# Minibinder variants against the antiterminator LoaP

Target, the antiterminator LoaP from Eggerthellaceae (possibly a single domain of it): MWYVVQTMAGREFAVQRQIEQFASDDVLDECFVPQYEVQKHLRGEWRTCTAVLFPGYLIVVSDRIAELQAQLKQIPQFASILNNDGTFIPLEPHEVAWIDAFTEKEHRVIGMSEGVIEGDQIVVLKGPLVNRTGWIRKINRRKRTAYLEIEMFGRTIQTKIGLGIVRKR

Starting design, a minibinder of 72 residues: SAERLLSIKDGIYYFFDENGRRVAAYDERRDRVYYVVLVRGRDTLWEPETQEELEDLREDVMEELREARRRQ

Structure prediction before any mutation:
Amino acid sequence: MWYVVQTMAGREFAVQRQIEQFASDDVLDECFVPQYEVQKHLRGEWRTCTAVLFPGYLIVVSDRIAELQAQLKQIPQFASILNNDGTFIPLEPHEVAWIDAFTEKEHRVIGMSEGVIEGDQIVVLKGPLVNRTGWIRKINRRKRTAYLEIEMFGRTIQTKIGLGIVRKR
Amino acid sequence: SAERLLSIKDGIYYFFDENGRRVAAYDERRDRVYYVVLVRGRDTLWEPETQEELEDLREDVMEELREARRRQ
Repeated sequence: MWYVVQTMAGREFAVQRQIEQFASDDVLDECFVPQYEVQKHLRGEWRTCTAVLFPGYLIVVSDRIAELQAQLKQIPQFASILNNDGTFIPLEPHEVAWIDAFTEKEHRVIGMSEGVIEGDQIVVLKGPLVNRTGWIRKINRRKRTAYLEIEMFGRTIQTKIGLGIVRKR
Repeated sequence: SAERLLSIKDGIYYFFDENGRRVAAYDERRDRVYYVVLVRGRDTLWEPETQEELEDLREDVMEELREARRRQ
């Protein structure tokens, strides 16, 4: 099952490395920081970069979550597996499906979406934002960036995902 | 290459992409460049968030403005 670890924004990769150092391989199946692809225009050229998708959060995959938590108590930095009164709360199935479908296991990077504008409406044709236009708050077309509010992990998360606008065929 | 369209409204130059949508603006009175951001179906002017973005956008906008003025 997938669980969420909460930490300070900007500490995600440091916490990931410590979890991987302290957790045994039979307890931890995967630990990753979901990222998104962003394109940046610098000095007349487009470059592909990545950024943290959920600031202050990372994901652990385990069938032995209580044992994982016991191993992680040795970590000096603040990091906690989301729980309700000591009951660890796994990700909802639709949250897992979305992240897993749109991230490759080796990279865990969500790729660009493609869309068109029809009148004053955005229509997403492919990528992680298909059927998710309700998350979109703003679009900067020159930066190829959609600004989002996502309901995930029992809360509202503000983030960004790549979105390119193409010509309608 | 597609010709870039330039439109002036209230002393603000608008720059368009190949799809005919506004993507940047230049306020000549204030000497400022903006992204054009779609918010709830409306175009809104937004300042670049970093100095690097500002310099990149300004270079592109001012080059396009110079090209448009040369053809008049």

The site on the target centered on a stretch from R137 to R144, in which the strand residues R137, K138, I139 and N140 led into the helical R141, R142 and K143. It also took in H41 to G44, V116, I117, D120 and I165 to R167. The effects reported here came from a model that predicts structures, and real binding may differ.

Each variant was made from the running best and compared with it. All mutations were in the binder, and residues of LoaP are marked as the target's.

## The binder's helix and fourth strand

L57D, in the binder's helix, lowered predicted affinity relative to the starting design. The model could not place either molecule on the target with confidence, so no contacts explained the drop. Aspartate generally supports a helix less well than leucine, which may have contributed.

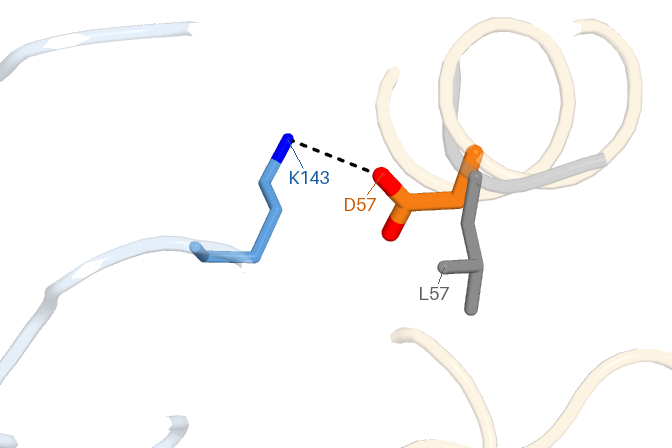
L57D near target K143, with the old binder laid onto the new pose, the old side chain in gray, the new one in orange and the target in blue. Here and below, any dashes link polar atoms that lie close in one sampled model; some don't hold up in repeat predictions, and the text doesn't count them.

D56F put an aromatic ring in place of the acid one position earlier in the helix, and was disfavored by the calculation. The docking was uncertain before and after, so the cost could not be assigned to either the lost charge or the added bulk.

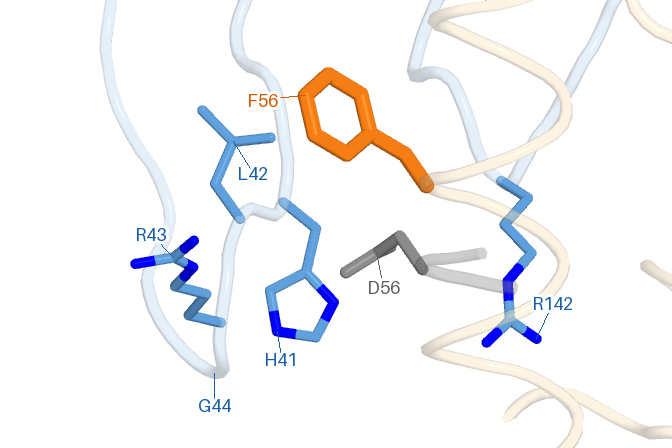
D56F with target H41, L42, R43, G44 and R142.

With E53R, a charge reversal in the same helix, predicted affinity fell. An extra positive charge might be expected to suit a site rich in arginine and lysine poorly, but there was no dependable binding geometry against which to check that idea.

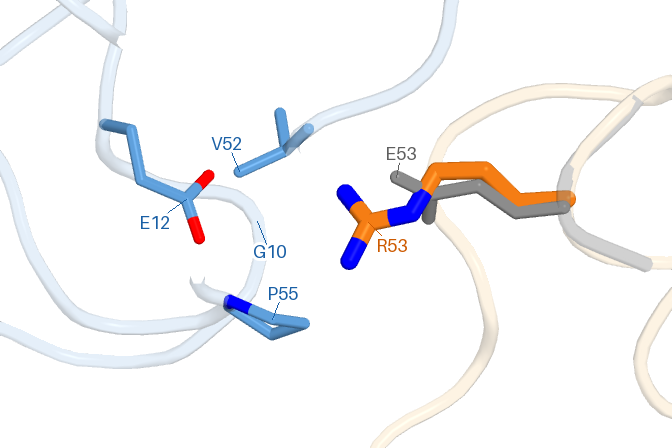
E53R with target G10, E12, V52 and P55, the old binder laid onto the new pose.

Y35D, in the fourth strand, left predicted affinity about the same. Trading a large ring for a short acid was a substantial chemical change, yet the binder's position remained unresolved, and the mutation was not kept.

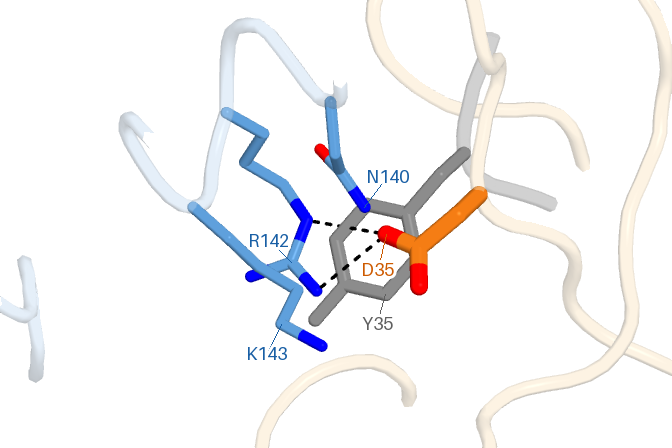
Y35D with target N140, R142 and K143.

E53Y returned to the helix with a neutral aromatic residue, and the calculation disfavored it. No trustworthy contacts were available. Like arginine, tyrosine removed the negative charge and enlarged the side chain, and either feature could have mattered.

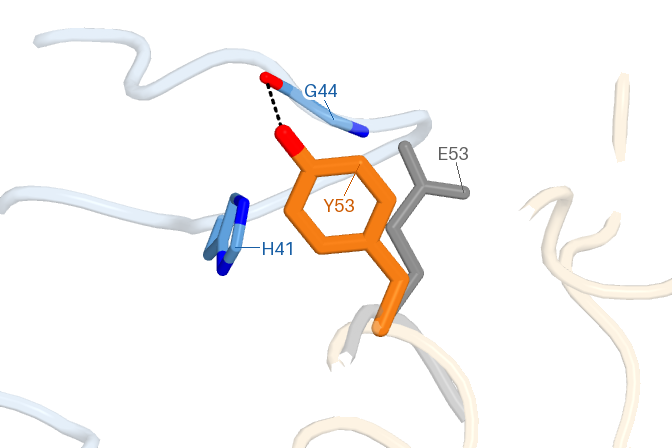
E53Y with target H41 and G44, the old binder superimposed on the new pose.

L38N made a hydrophobic position in the fourth strand polar, and predicted affinity fell. Asparagine offers less nonpolar surface than leucine and is less at home in a strand. Both were possible reasons, though the complex was too uncertain to support either.

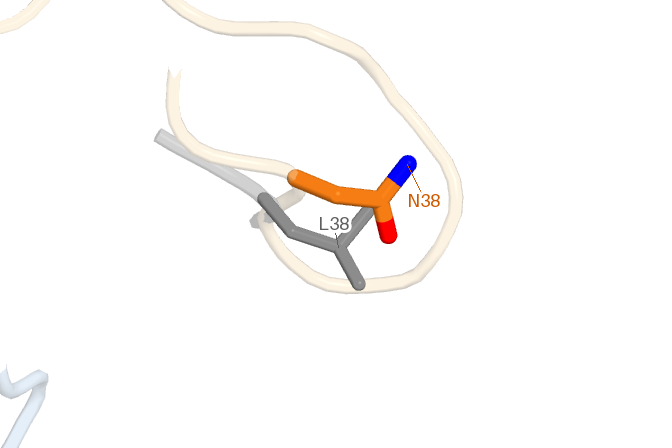
L38N, with the old binder laid onto the new pose and no target residue close enough to be drawn.

D60H, further along the helix, made little difference to predicted affinity. Exchanging the acid for a mostly neutral imidazole left the binder without a settled placement, so the result said little about what this position needed.

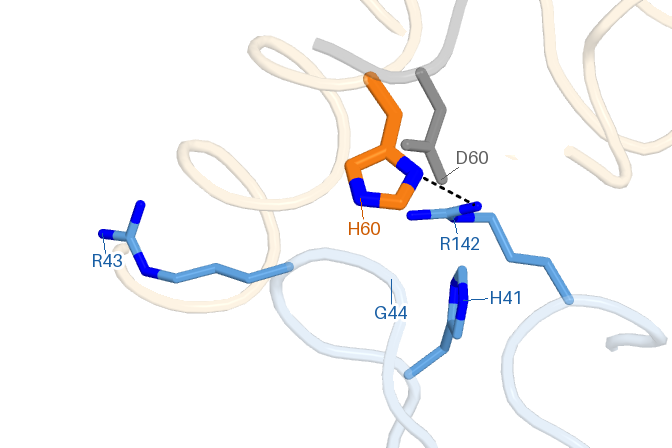
D60H with target H41, R43, G44 and R142.

E53D shortened the helix glutamate by one methylene group, and predicted affinity held steady. Contacts again could not be assigned. Of the three substitutions at this position, only the one that kept the acid avoided a penalty, which suggested a preference for negative charge or modest size.

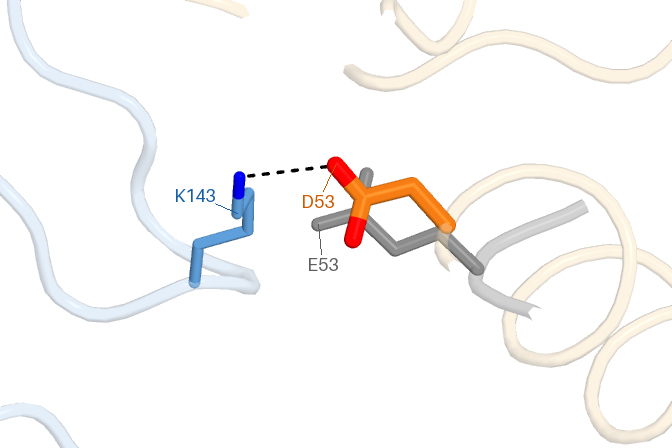
E53D with target K143.

L38A trimmed the fourth-strand leucine to a methyl group and was neither favored nor disfavored. Set beside L38N, this implied that the trouble with asparagine lay in its polarity or backbone preferences more than in the loss of leucine's bulk. The pose was still in doubt, and the starting design remained the running best.

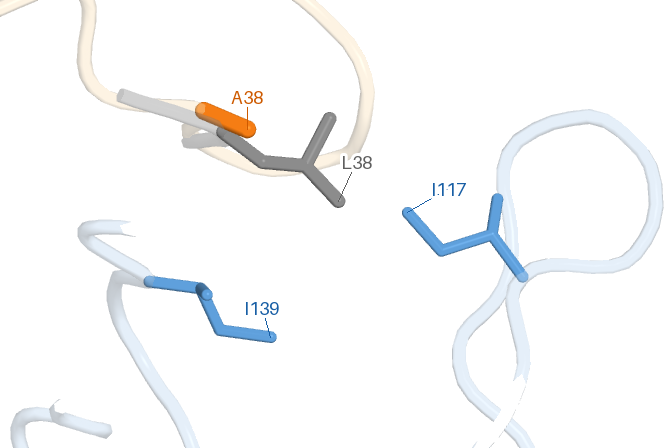
L38A with target I117 and I139.

## The surfaces around target R141 and R142

R21Y, in a binder loop, raised predicted affinity by a large margin and became the running best. The binder now had a defined place on the target. Y21 formed hydrogen bonds to the backbone of target I117 and V166, and its ring lay against target I117, R141 and I165.

An arginine in that spot would have brought a positive charge close to target R141 and two isoleucines. Tyrosine probably relieved that mismatch while supplying a flat surface for packing, although the old residue had no reliable contacts for comparison.

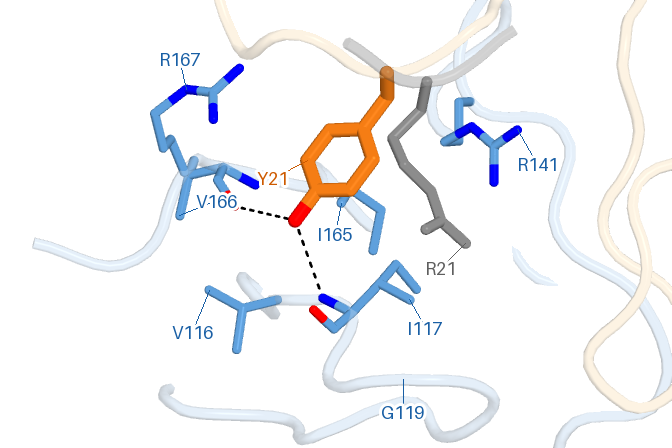
R21Y with target V116, I117, G119, R141, I165, V166 and R167.

D56T, made in the helix of the R21Y design, left predicted affinity about level. D56 had hydrogen-bonded to target H41 and the backbone of target R43, rested against target L42 and formed a salt bridge with target R142. Threonine only grazed target H41 and L42.

Elsewhere, binder E49 gained a hydrogen bond to target Y147 and a salt bridge with target K160, while binder Y21 lost its bond to the backbone of target I117. The new contacts may have offset the losses, so the even result did not show that D56 was idle. The aspartate was retained.

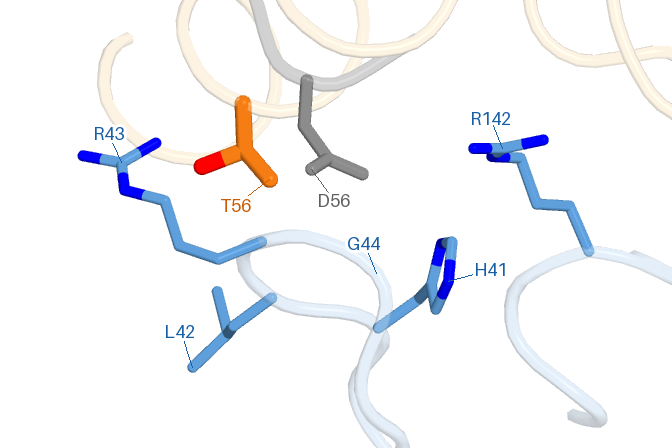
D56T with target H41, L42, R43, G44 and R142.

D43L, in the fifth strand, was disfavored relative to the running best. D43 had formed a salt bridge with target R141, whereas leucine made only marginal contact with that arginine. The likely cost was the loss of a charge pair with almost no packing in return, and D43 stayed.

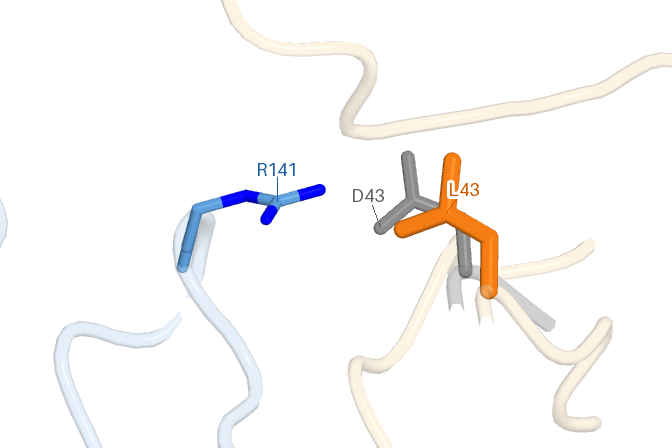
D43L with target R141.

Y21L replaced the loop tyrosine with an aliphatic residue, and predicted affinity was essentially unchanged. Leucine gave up the hydrogen bonds to the target backbone and the packing against target I117, but it still sat against target R141 and I165 and also reached target K168. Binder E18 gained a salt bridge with target R144, and binder N19 lost its packing against target R167.

The tyrosine's hydrogen bonds therefore appeared replaceable. What tyrosine and leucine shared, and the original arginine lacked, was an uncharged and largely hydrophobic side chain, which seemed the better explanation for the earlier gain. The running best kept Y21.

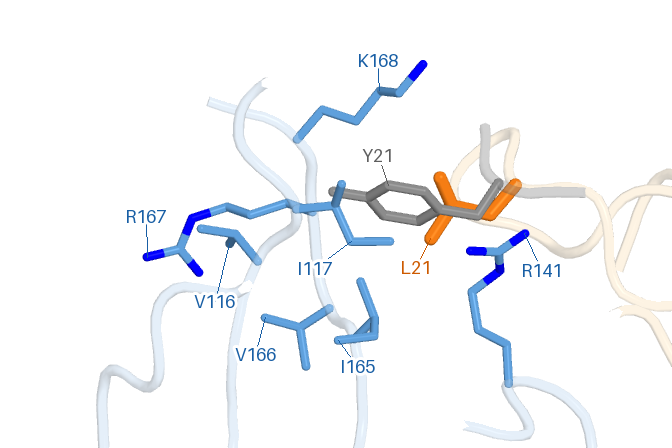
Y21L with target V116, I117, R141 and I165 to K168.

## The strands facing target K138

With W46E, in the fifth strand, predicted affinity rose. The tryptophan had leaned against target K138, and the glutamate formed a salt bridge with the same residue. Lysine offers both a hydrocarbon stem and a charged tip, and from this position pairing with the tip was apparently worth more. W46E was carried forward alongside R21Y.

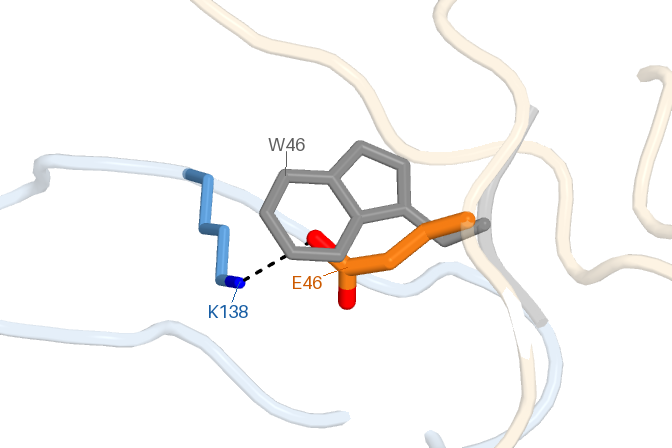
W46E with target K138.

V39W, in the fourth strand, produced no appreciable change in predicted affinity against the new running best. Valine and tryptophan both packed against target K138, so the larger side chain found no additional partner. A salt bridge appeared between binder E49 and target K143 without bringing an overall advantage, and V39 was kept.

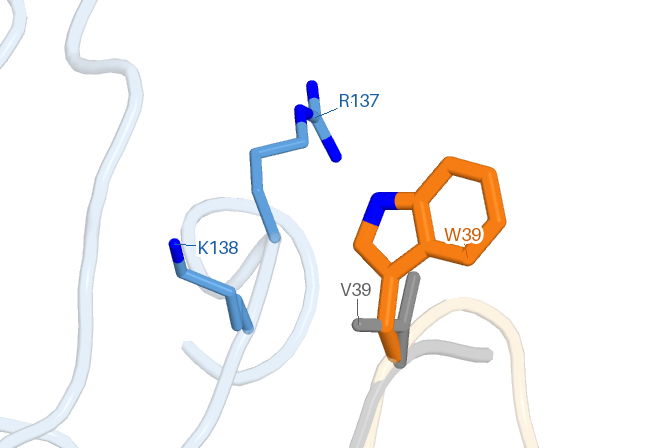
V39W with target R137 and K138.

## The binder's N-terminal loop

E3L, in the loop near the binder's N terminus, was favored by the calculation and joined the running best. E3 had formed a salt bridge with target R142, which leucine merely brushed. In the helix, binder D56 picked up a hydrogen bond to the backbone of target R43, a contact also seen earlier in the R21Y design.

The contacts at position 3 did not explain the improvement. One possibility was that target R142 was already well served by acids in the binder's helix, and that removing a competing partner let the helix settle more favorably.

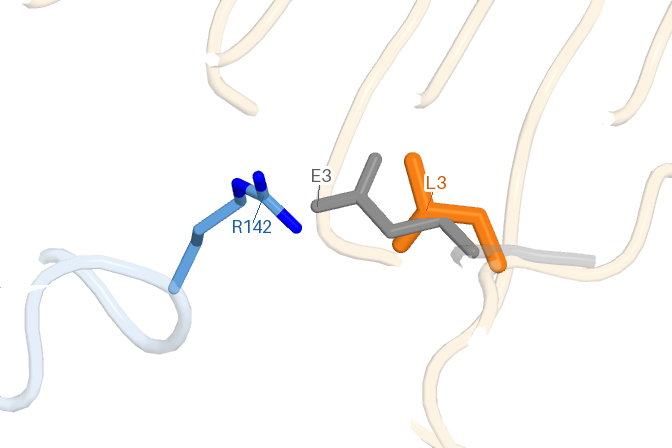
E3L with target R142.

## The interface as a whole

The best design overall carried E3L, R21Y and W46E. Its predicted affinity was far above that of the starting design, and its interface was modelled with confidence.

Final sequence: SALRLLSIKDGIYYFFDENGYRVAAYDERRDRVYYVVLVRGRDTLEEPETQEELEDLREDVMEELREARRRQ

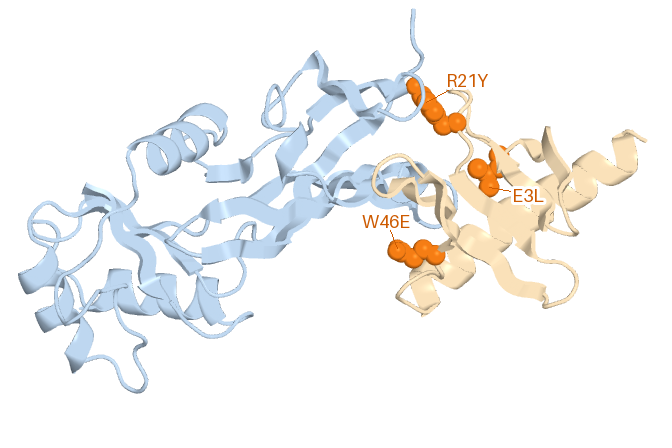
The whole final complex, with the target in pale blue, the binder in pale orange and the side chains that differ from the start (E3L, R21Y and W46E) as orange spheres.

Above all, the predictions favored an uncharged residue with a good packing surface at binder position 21, facing target R141 and I165. Tyrosine and leucine served about equally, and arginine was the residue to avoid. In the final model, binder E18, N19 and R22 supported this loop through hydrogen bonds involving target R167, I165 and R141.

In the fourth strand, binder L38 paired backbone to backbone with target I139 and packed against target I117 and I139, while binder Y35, V37 and V39 covered target K138, N140, R142 and K143. A nonpolar residue at position 38 fared better than asparagine, though that comparison was made before the binder had a reliable pose. Extra bulk at position 39 brought no predicted benefit.

Around these contacts, the predictions mostly favored acids opposite the target's basic residues. The clearest cases were binder D43 with target R141 and binder E46 with target K138, where hydrophobic alternatives fared worse. In the final model, binder E49 and E53 also paired with target K143, and binder D56 and D60 with target R142, against which binder L57 packed. The early variants, with their uncertain poses, argued against arginine or tyrosine at 53, phenylalanine at 56 and aspartate at 57, while threonine at 56 was later tolerated. Not every available salt bridge was worth keeping: at position 3, beside a target arginine that had other acidic partners, the calculation preferred leucine.